# Fitting a minibinder to a bacterial cis-CaaD-like tautomerase domain

This site mixes nonpolar side chains, which favor burial, with lysine, arginine and glutamine, whose polar ends need water or a bonding partner. A binder has to cover the first kind without stranding the second. The target is a bacterial tautomerase cis-CaaD-like domain-containing protein, and the binder is a helical, 65-residue minibinder.

Target sequence: MPLWKVYHPENAFTDDDKTAIAQHITALYTSVLPPFYVGVIFEAVPKHAFYIGGKQTDTFVRLSVDHIAKQLKDEEKKQQFLAVVARILAPYVADRGLRWEIHIDETPFDLWTIQGLRPPVPGTPESEKWRKEDKPSAY

Starting binder: SNFDKALNFLGVLIFTDDDADIQRAADTHKEQMRPILTQDFDDAIEGAASGSPEAVNRVFDLIMQ

Backbone model:
Amino acid sequence: MPLWKVYHPENAFTDDDKTAIAQHITALYTSVLPPFYVGVIFEAVPKHAFYIGGKQTDTFVRLSVDHIAKQLKDEEKKQQFLAVVARILAPYVADRGLRWEIHIDETPFDLWTIQGLRPPVPGTPESEKWRKEDKPSAY
Amino acid sequence: SNFDKALNFLGVLIFTDDDADIQRAADTHKEQMRPILTQDFDDAIEGAASGSPEAVNRVFDLIMQ
């Protein structure tokens, strides 16, 4: 359901950094979603292909997040989400002197499949089965 | 880790609109986070379950210290 794309300088993150970041992002969702719903993709971008303000950079991390089927309608929940995100990322970006920017897109539930299956509506037995087994199954 | 357990709880507060579900999660996380349970933490959890933004931020601060 959440898809995180992390565009970063080629040498910004070690493999251990990426593992830690992906696990922390996943933990933010797994009290309400099965782990297999959470995707995190790291895209190393060379300096000559990465522009901010019309200038090449190798000191900027750009995050694009899509929340499928779960929307933050309350301004306070938006503020809380963004604060938690900043806390997850700080050891890897701000504390290392990297600039960073994130935005979150929201996508309707009804245009989403996993392995060709429509995810079950939250609160149904089928949804709990997918959550418990951490995999999609026909229903 | 305690950090990931804190993130689990904060995820419930952020993504759950139903007060009854928030209260169940709060009660569950109290038990899972026993090493940091204090009266201040219990008070913050109770306030967070009622939807207080200040209490939610206090839970975040207590957990993330």
């Amino acid at each position: 359901m959440p898809l995180w794309k992390v565009y970063h300088p080629e040498n910004a993150f070690t493999d251990d950094d990426k593992t830690a970041i992906a696990q922390h992002i996943t933990a933010l969702y797994t009290s309400v979603l099965p782990p297999f719903y959470v995707g995190v993709i790291f895209e190393a971008v060379p300096k000559h292909a990465f522009y901010i303000g019309g200038k090449q950079t190798d000191t900027f991390v750009r995050l694009s997040v899509d929340h499928i089927a779960k929307q933050l309608k309350d301004e306070e929940k938006k503020q809380q989400f963004l604060a938690v995100v900043a806390r997850i990322l700080a050891p890897y970006v701000a504390d290392r002197g990297l600039r960073w920017e994130i935005h979150i897109d929201e996508t309707p539930f009804d245009l989403w499949t996993i392995q060709g299956l429509r995810p079950p509506v939250p609160g149904t037995p089928e949804s709990e089965k997918w959550r418990k087994e951490d995999k999609p199954s026909a229903y | 880790s305690n950090f990931d357990k804190a993130l689990n709880f904060l995820g419930v507060l952020i993504f759950t609109d139903d007060d009854a579900d928030i209260q169940r999660a709060a009660d569950t996380h109290k038990e899972q986070m026993r090493p940091i349970l204090t009266q201040d933490f219990d008070d913050a959890i109770e306030g967070a379950a009622s939807g207080s933004p200040e209490a939610v931020n206090r839970v975040f601060d207590l957990i993330m210290q």

All structures and binding outcomes here are computational estimates, and none has been measured. Each candidate carries mutations in the binder and is compared with the parent, meaning the best design so far.

## Helix 1 and the start of helix 4

F3Y+Q65N leaves predicted affinity about the same, so the parent stays. In helix 1, F3 lies against target H24, R87 and I88, whereas the more polar tyrosine keeps only the histidine contact. Binder V56 also loses target Q80. Neither amide at terminal position 65 steadily engages the target.

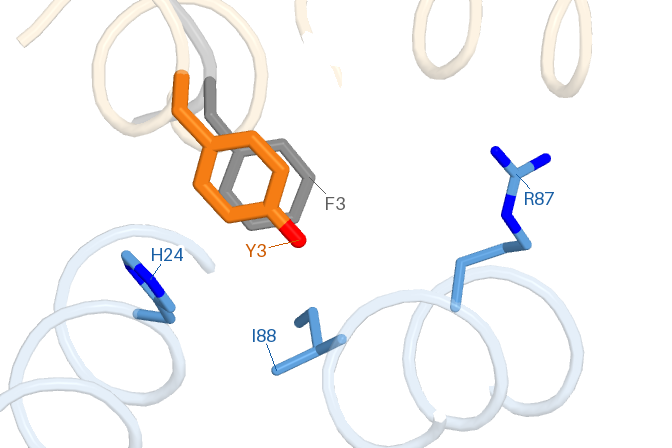
F3Y beside target H24, R87 and I88, with the old side chain gray, the new one orange and target residues blue. In every panel, a dashed line is a polar contact in that particular model; the text counts only contacts that most of the models share.

P53V is predicted to improve binding and is carried forward. The helix 4 proline only grazes target E76 and Q80, while valine rests on target Q79 and Q80. Neighboring binder S52 gains a backbone hydrogen bond to target Q80, suggesting that this end of the helix now seats better.

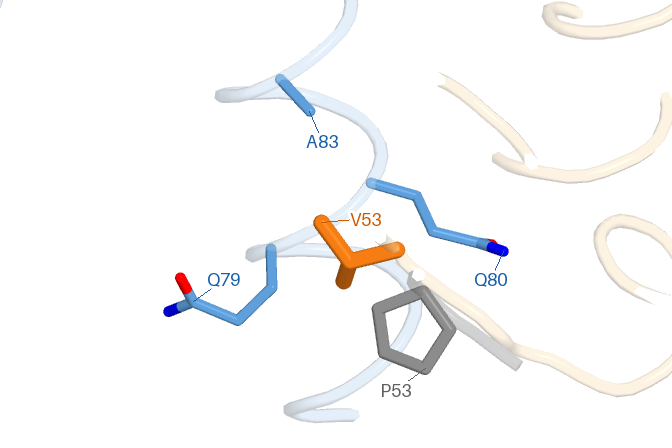
P53V near target Q79, Q80 and A83, with the old binder laid onto the new pose.

With L13V, predicted affinity increases, and this candidate becomes the parent. This helix 1 position keeps its backbone hydrogen bond to target K77 but stops touching target Q80. A shorter side chain may ease crowding, though the contacts alone do not explain the gain.

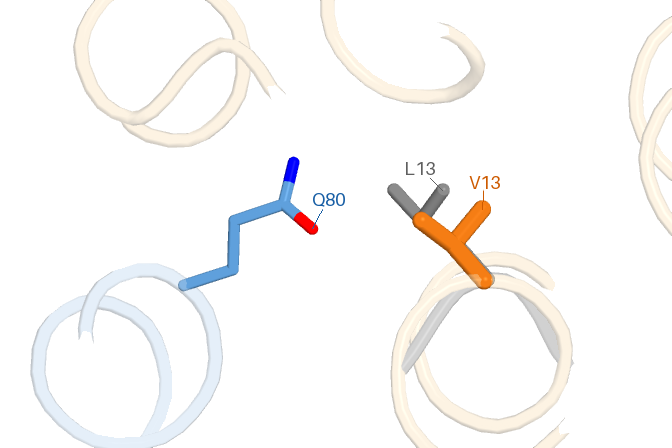
L13V beside target Q80.

F3L+I14H is predicted to impair binding severely. L3 retains target H24 but loses target I88. Near the end of helix 1, I14 sits against target L72, Q80 and F81; histidine trades target L72 for V84 and hydrogen-bonds to target Q80. Burying a polar ring may be costly, but either mutation could be responsible.

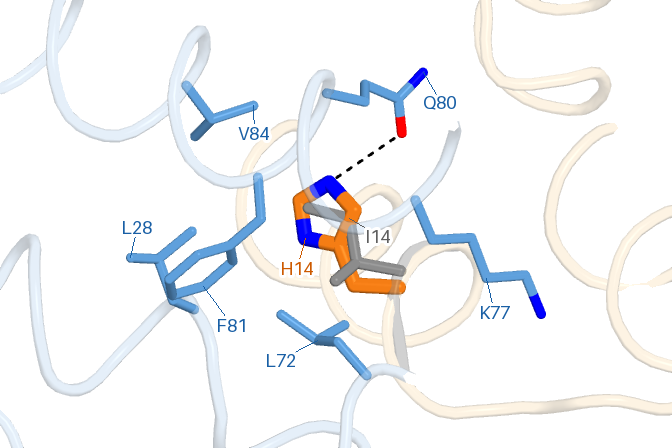
I14H among target L72, Q80, F81 and V84.

## The loops and the target-facing side of helix 1

Predicted affinity is far lower for I22D+G51Y. Both original residues only brush the target. D22, in helix 2, forms a salt bridge with target K70, and loop residue Y51 makes packing contacts and backbone hydrogen bonds with target E76 and Q80. However, binder S52 and V53 lose target Q80, and binder L7 loses target L28, so the new contacts may displace more useful ones.

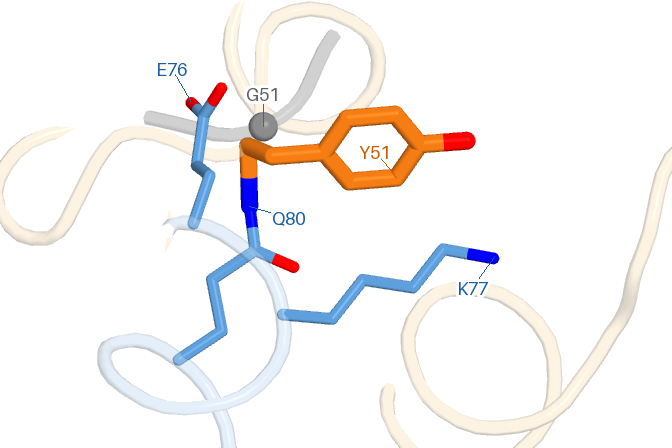
G51Y beside target E76, K77 and Q80.

N8Q+I14L makes little difference to predicted affinity and is not retained. Q8 replaces a hydrogen bond to the backbone of target A27 with simple packing, keeping the backbone bond to target S31. L14 still meets target Q80 and F81, but touches target K77 in place of L72.

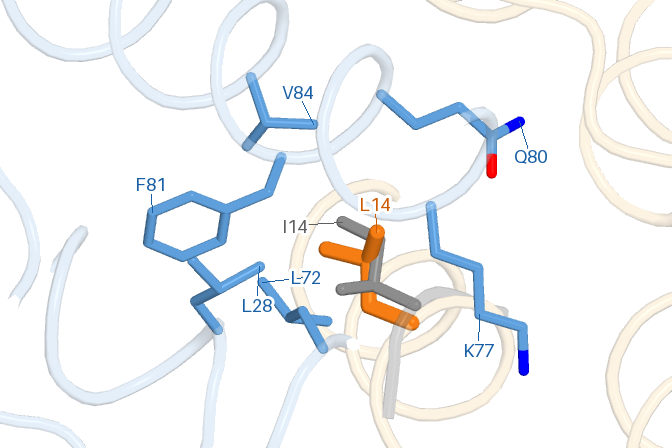
I14L among target L72, K77, Q80 and F81.

For F15I+F60H, predicted affinity decreases sharply. The F15 ring spans target Y29, V32, H67, L72 and F81, while the smaller isoleucine reaches target Y29, V32 and K70. In helix 4, H60 keeps phenylalanine's contact with target R87 but loses target V84. Isoleucine's shape or histidine's polarity could be the cause.

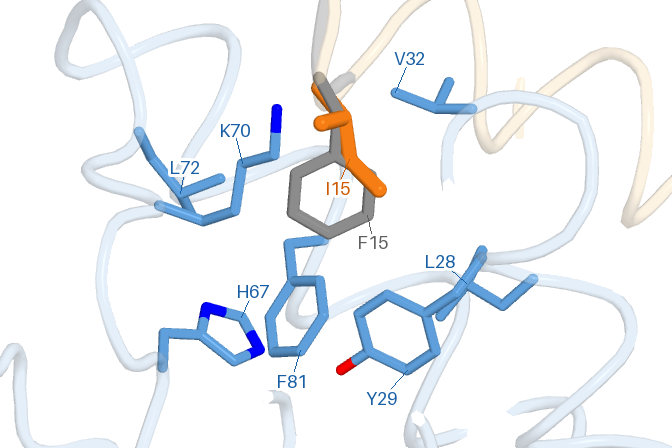
F15I among target Y29, V32, H67, K70, L72 and F81.

T16K has essentially no effect on predicted affinity, so threonine stays. This loop position keeps its backbone hydrogen bond to target K77, an interaction that needs no particular side chain. Lysine adds contact with target V32 without evident benefit.

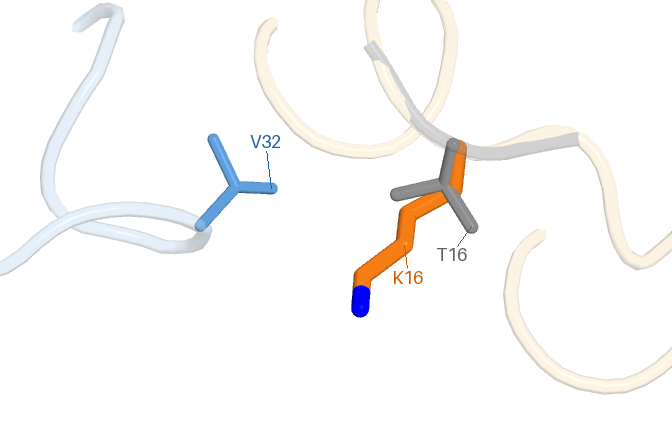
T16K beside target V32.

I14V+V56N is predicted to impair binding greatly. Valine preserves the contacts of I14 with target L72, Q80 and F81, though with one carbon fewer it may fit more loosely. In helix 4, N56 adds hydrogen bonds to target Q80, which V56 simply rests against, while binder S52 loses its bond to that glutamine. The mutations' effects cannot be separated.

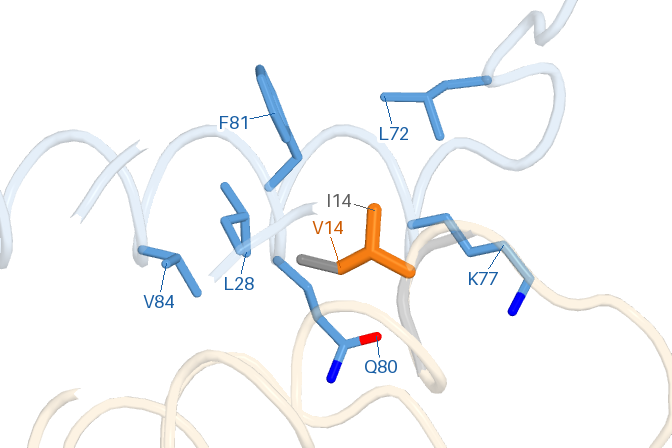
I14V among target L72, Q80, F81 and V84.

With I14P+F15I, predicted affinity is much lower. No reliable bound arrangement emerges, so the fate of the parent's contacts around target L72 and F81 is unknown. Proline lacks a backbone amide hydrogen and could distort the end of helix 1, although I15 may also contribute.

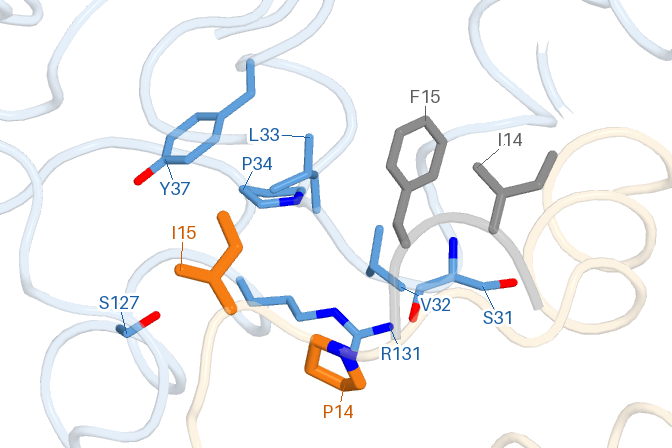
I14P+F15I laid onto the earlier design's pose, near target S31, V32, L33, P34 and Y37.

N8Q alone leaves predicted affinity roughly level, and the parent stands. The longer amide again leans on target A27 instead of bonding to its backbone, while the backbone bond to target S31 persists. Asparagine's side-chain hydrogen bond therefore looks dispensable.

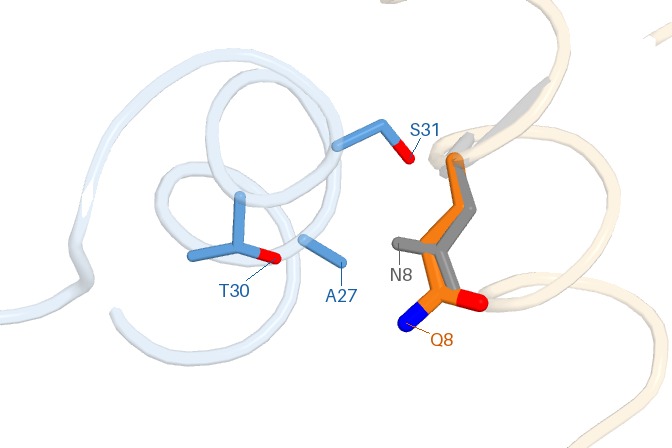
N8Q beside target A27, T30 and S31.

Predicted affinity hardly moves with L7I+L10M, which is not kept. Like leucine, I7 contacts target H24, A27, L28 and I88, and M10 adds target Q80 to the existing contact with target V84. Elsewhere, contacts shuffle, with binder N8 bonding to target T30 instead of S31. This face seems to accept conservative nonpolar swaps.

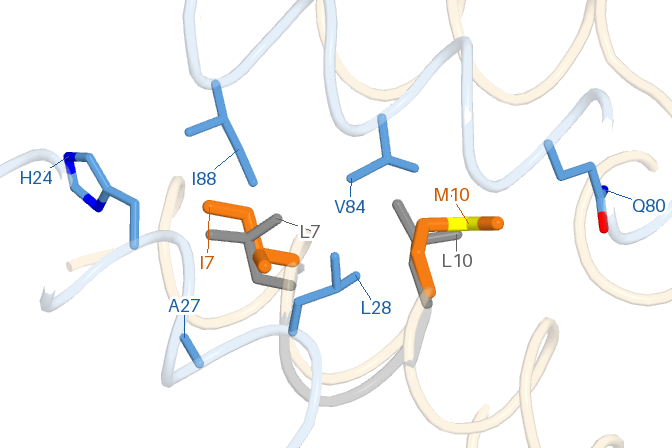
L7I+L10M among target H24, A27, L28, Q80, V84 and I88.

## Around target F81 and the flanking polar residues

F15L+F60V is predicted to improve binding greatly and becomes the parent. L15 keeps target Y29 and V32, gives up target H67, L72 and F81, and makes a backbone hydrogen bond to target K70. V60 retains target R87 but releases target V84, which binder I14 now touches. Binder T16 also gains target V32.

Removing the rings may let the binder settle differently. F15I+F60H loses the same ring contacts with the opposite outcome, so the identity of the replacements appears to matter. Neither mutation can be credited alone.

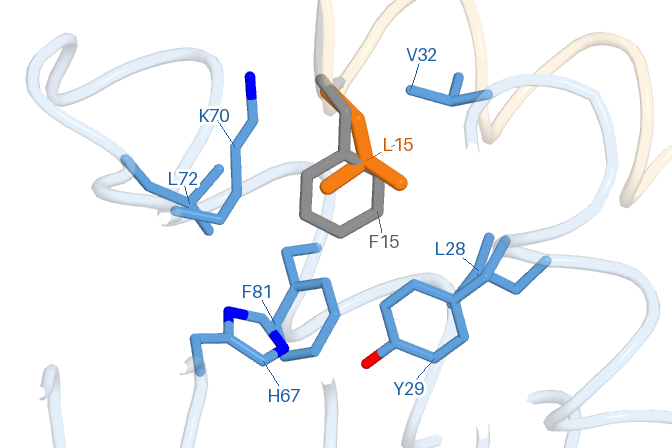
F15L among target Y29, V32, H67, K70, L72 and F81.

Predicted affinity decreases steeply with G51N. Where glycine skims target E76 and Q80, asparagine presses on target E76 and hydrogen-bonds to target K77. Meanwhile, binder I14 loses target L72, and binder L15 loses target V32. As with tyrosine, a side chain in this loop may shift the binder's seating.

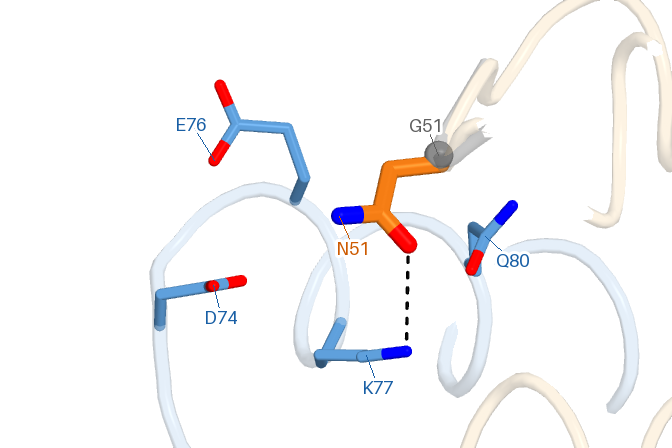
G51N beside target D74, E76, K77 and Q80.

I14L by itself gives much lower predicted affinity. Leucine keeps target Q80, F81 and V84 but loses target L72, and binder N57 loses its backbone bond to target R87. New contacts from binder N8 to target T30 and binder L15 to target F81 do not compensate. Since leucine is tolerated alongside N8Q in the earlier parent, the L15/V60 background may depend more on isoleucine's shape.

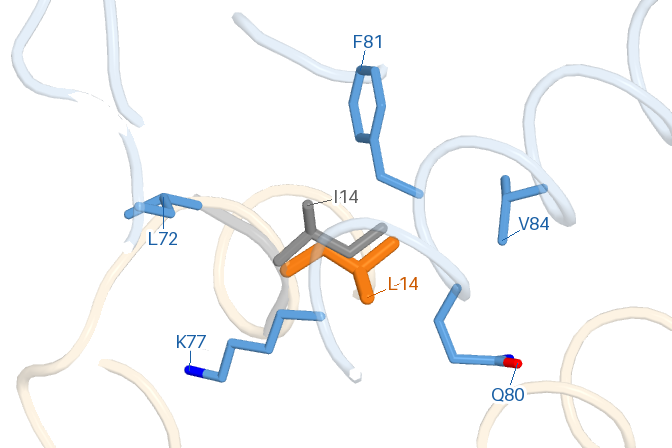
I14L among target L72, K77, Q80, F81 and V84.

I14L+N57D is predicted to impair binding heavily. L14 again misses target L72. In helix 4, N57 hydrogen-bonds to target R87, but aspartate scarcely reaches it despite the complementary charge. Binder A48 and S52 lose their backbone bonds to target Q80, and binder L10 loses target V84. I14L alone could account for the drop, so the cost of N57D is uncertain.

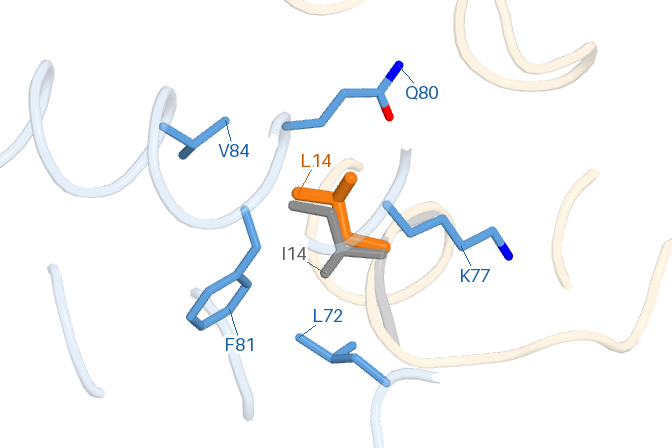
I14L with target L72, Q80, F81 and V84 around it.

With N8L, predicted affinity is about unchanged, and the parent remains. Leucine lies against target A27 in place of asparagine's hydrogen bond and preserves the backbone bond to target S31. Binder I14 loses target L72 here too, so that loss alone probably does not explain the earlier drops.

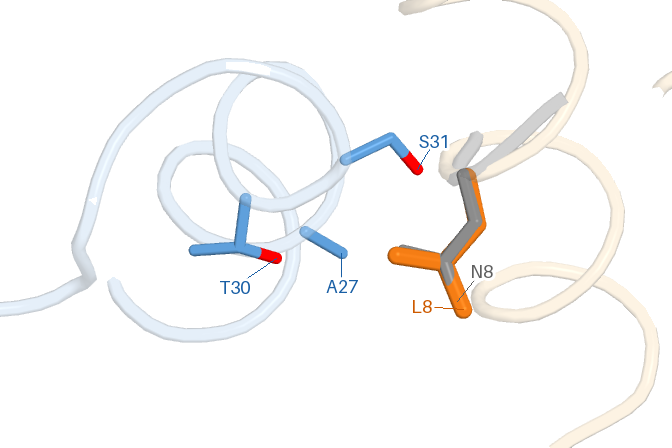
N8L beside target A27, T30 and S31.

## The interface as a whole

The best design is P53V+L13V+F15L+F60V, with far higher predicted affinity than the start and a confidently modelled interface.

Final binder: SNFDKALNFLGVVILTDDDADIQRAADTHKEQMRPILTQDFDDAIEGAASGSVEAVNRVVDLIMQ

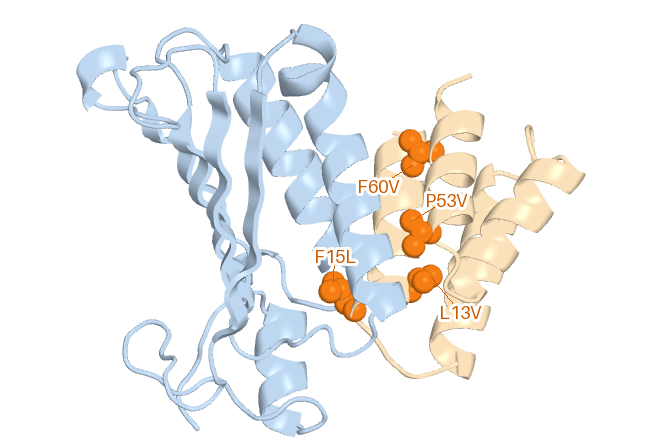
The final complex, with the target pale blue, the binder pale orange and side chains that differ from the start as orange spheres.

The predictions favor a nonpolar face on helix 1. Binder F3, L7 and L10 cover target H24, A27, L28, V84 and I88, while binder I14 fits against target L72, Q80, F81 and V84. Isoleucine is the safest choice at 14, valine is preferred to leucine at 13, and L15 with V60 is preferred to a pair of phenylalanines. Positions 8 and 16 accept the substitutions tried and keep their backbone hydrogen bonds.

Around helix 4, the favored arrangement has glycine at 51 and valine at 53. Binder V53 and V56 touch target Q80, which also bonds to the backbones of binder A48 and S52. Target R87 hydrogen-bonds with binder N57 and forms a salt bridge with binder D61.

The predictions argue against asparagine at 51 and, in the final background, leucine at 14. They also disfavor the paired mutations that put histidine, valine or proline at 14, tyrosine at 51, or polar residues at 56 or 60, though individual blame is unresolved. Extra hydrogen bonds or salt bridges look like a poor trade when they disturb the existing fit.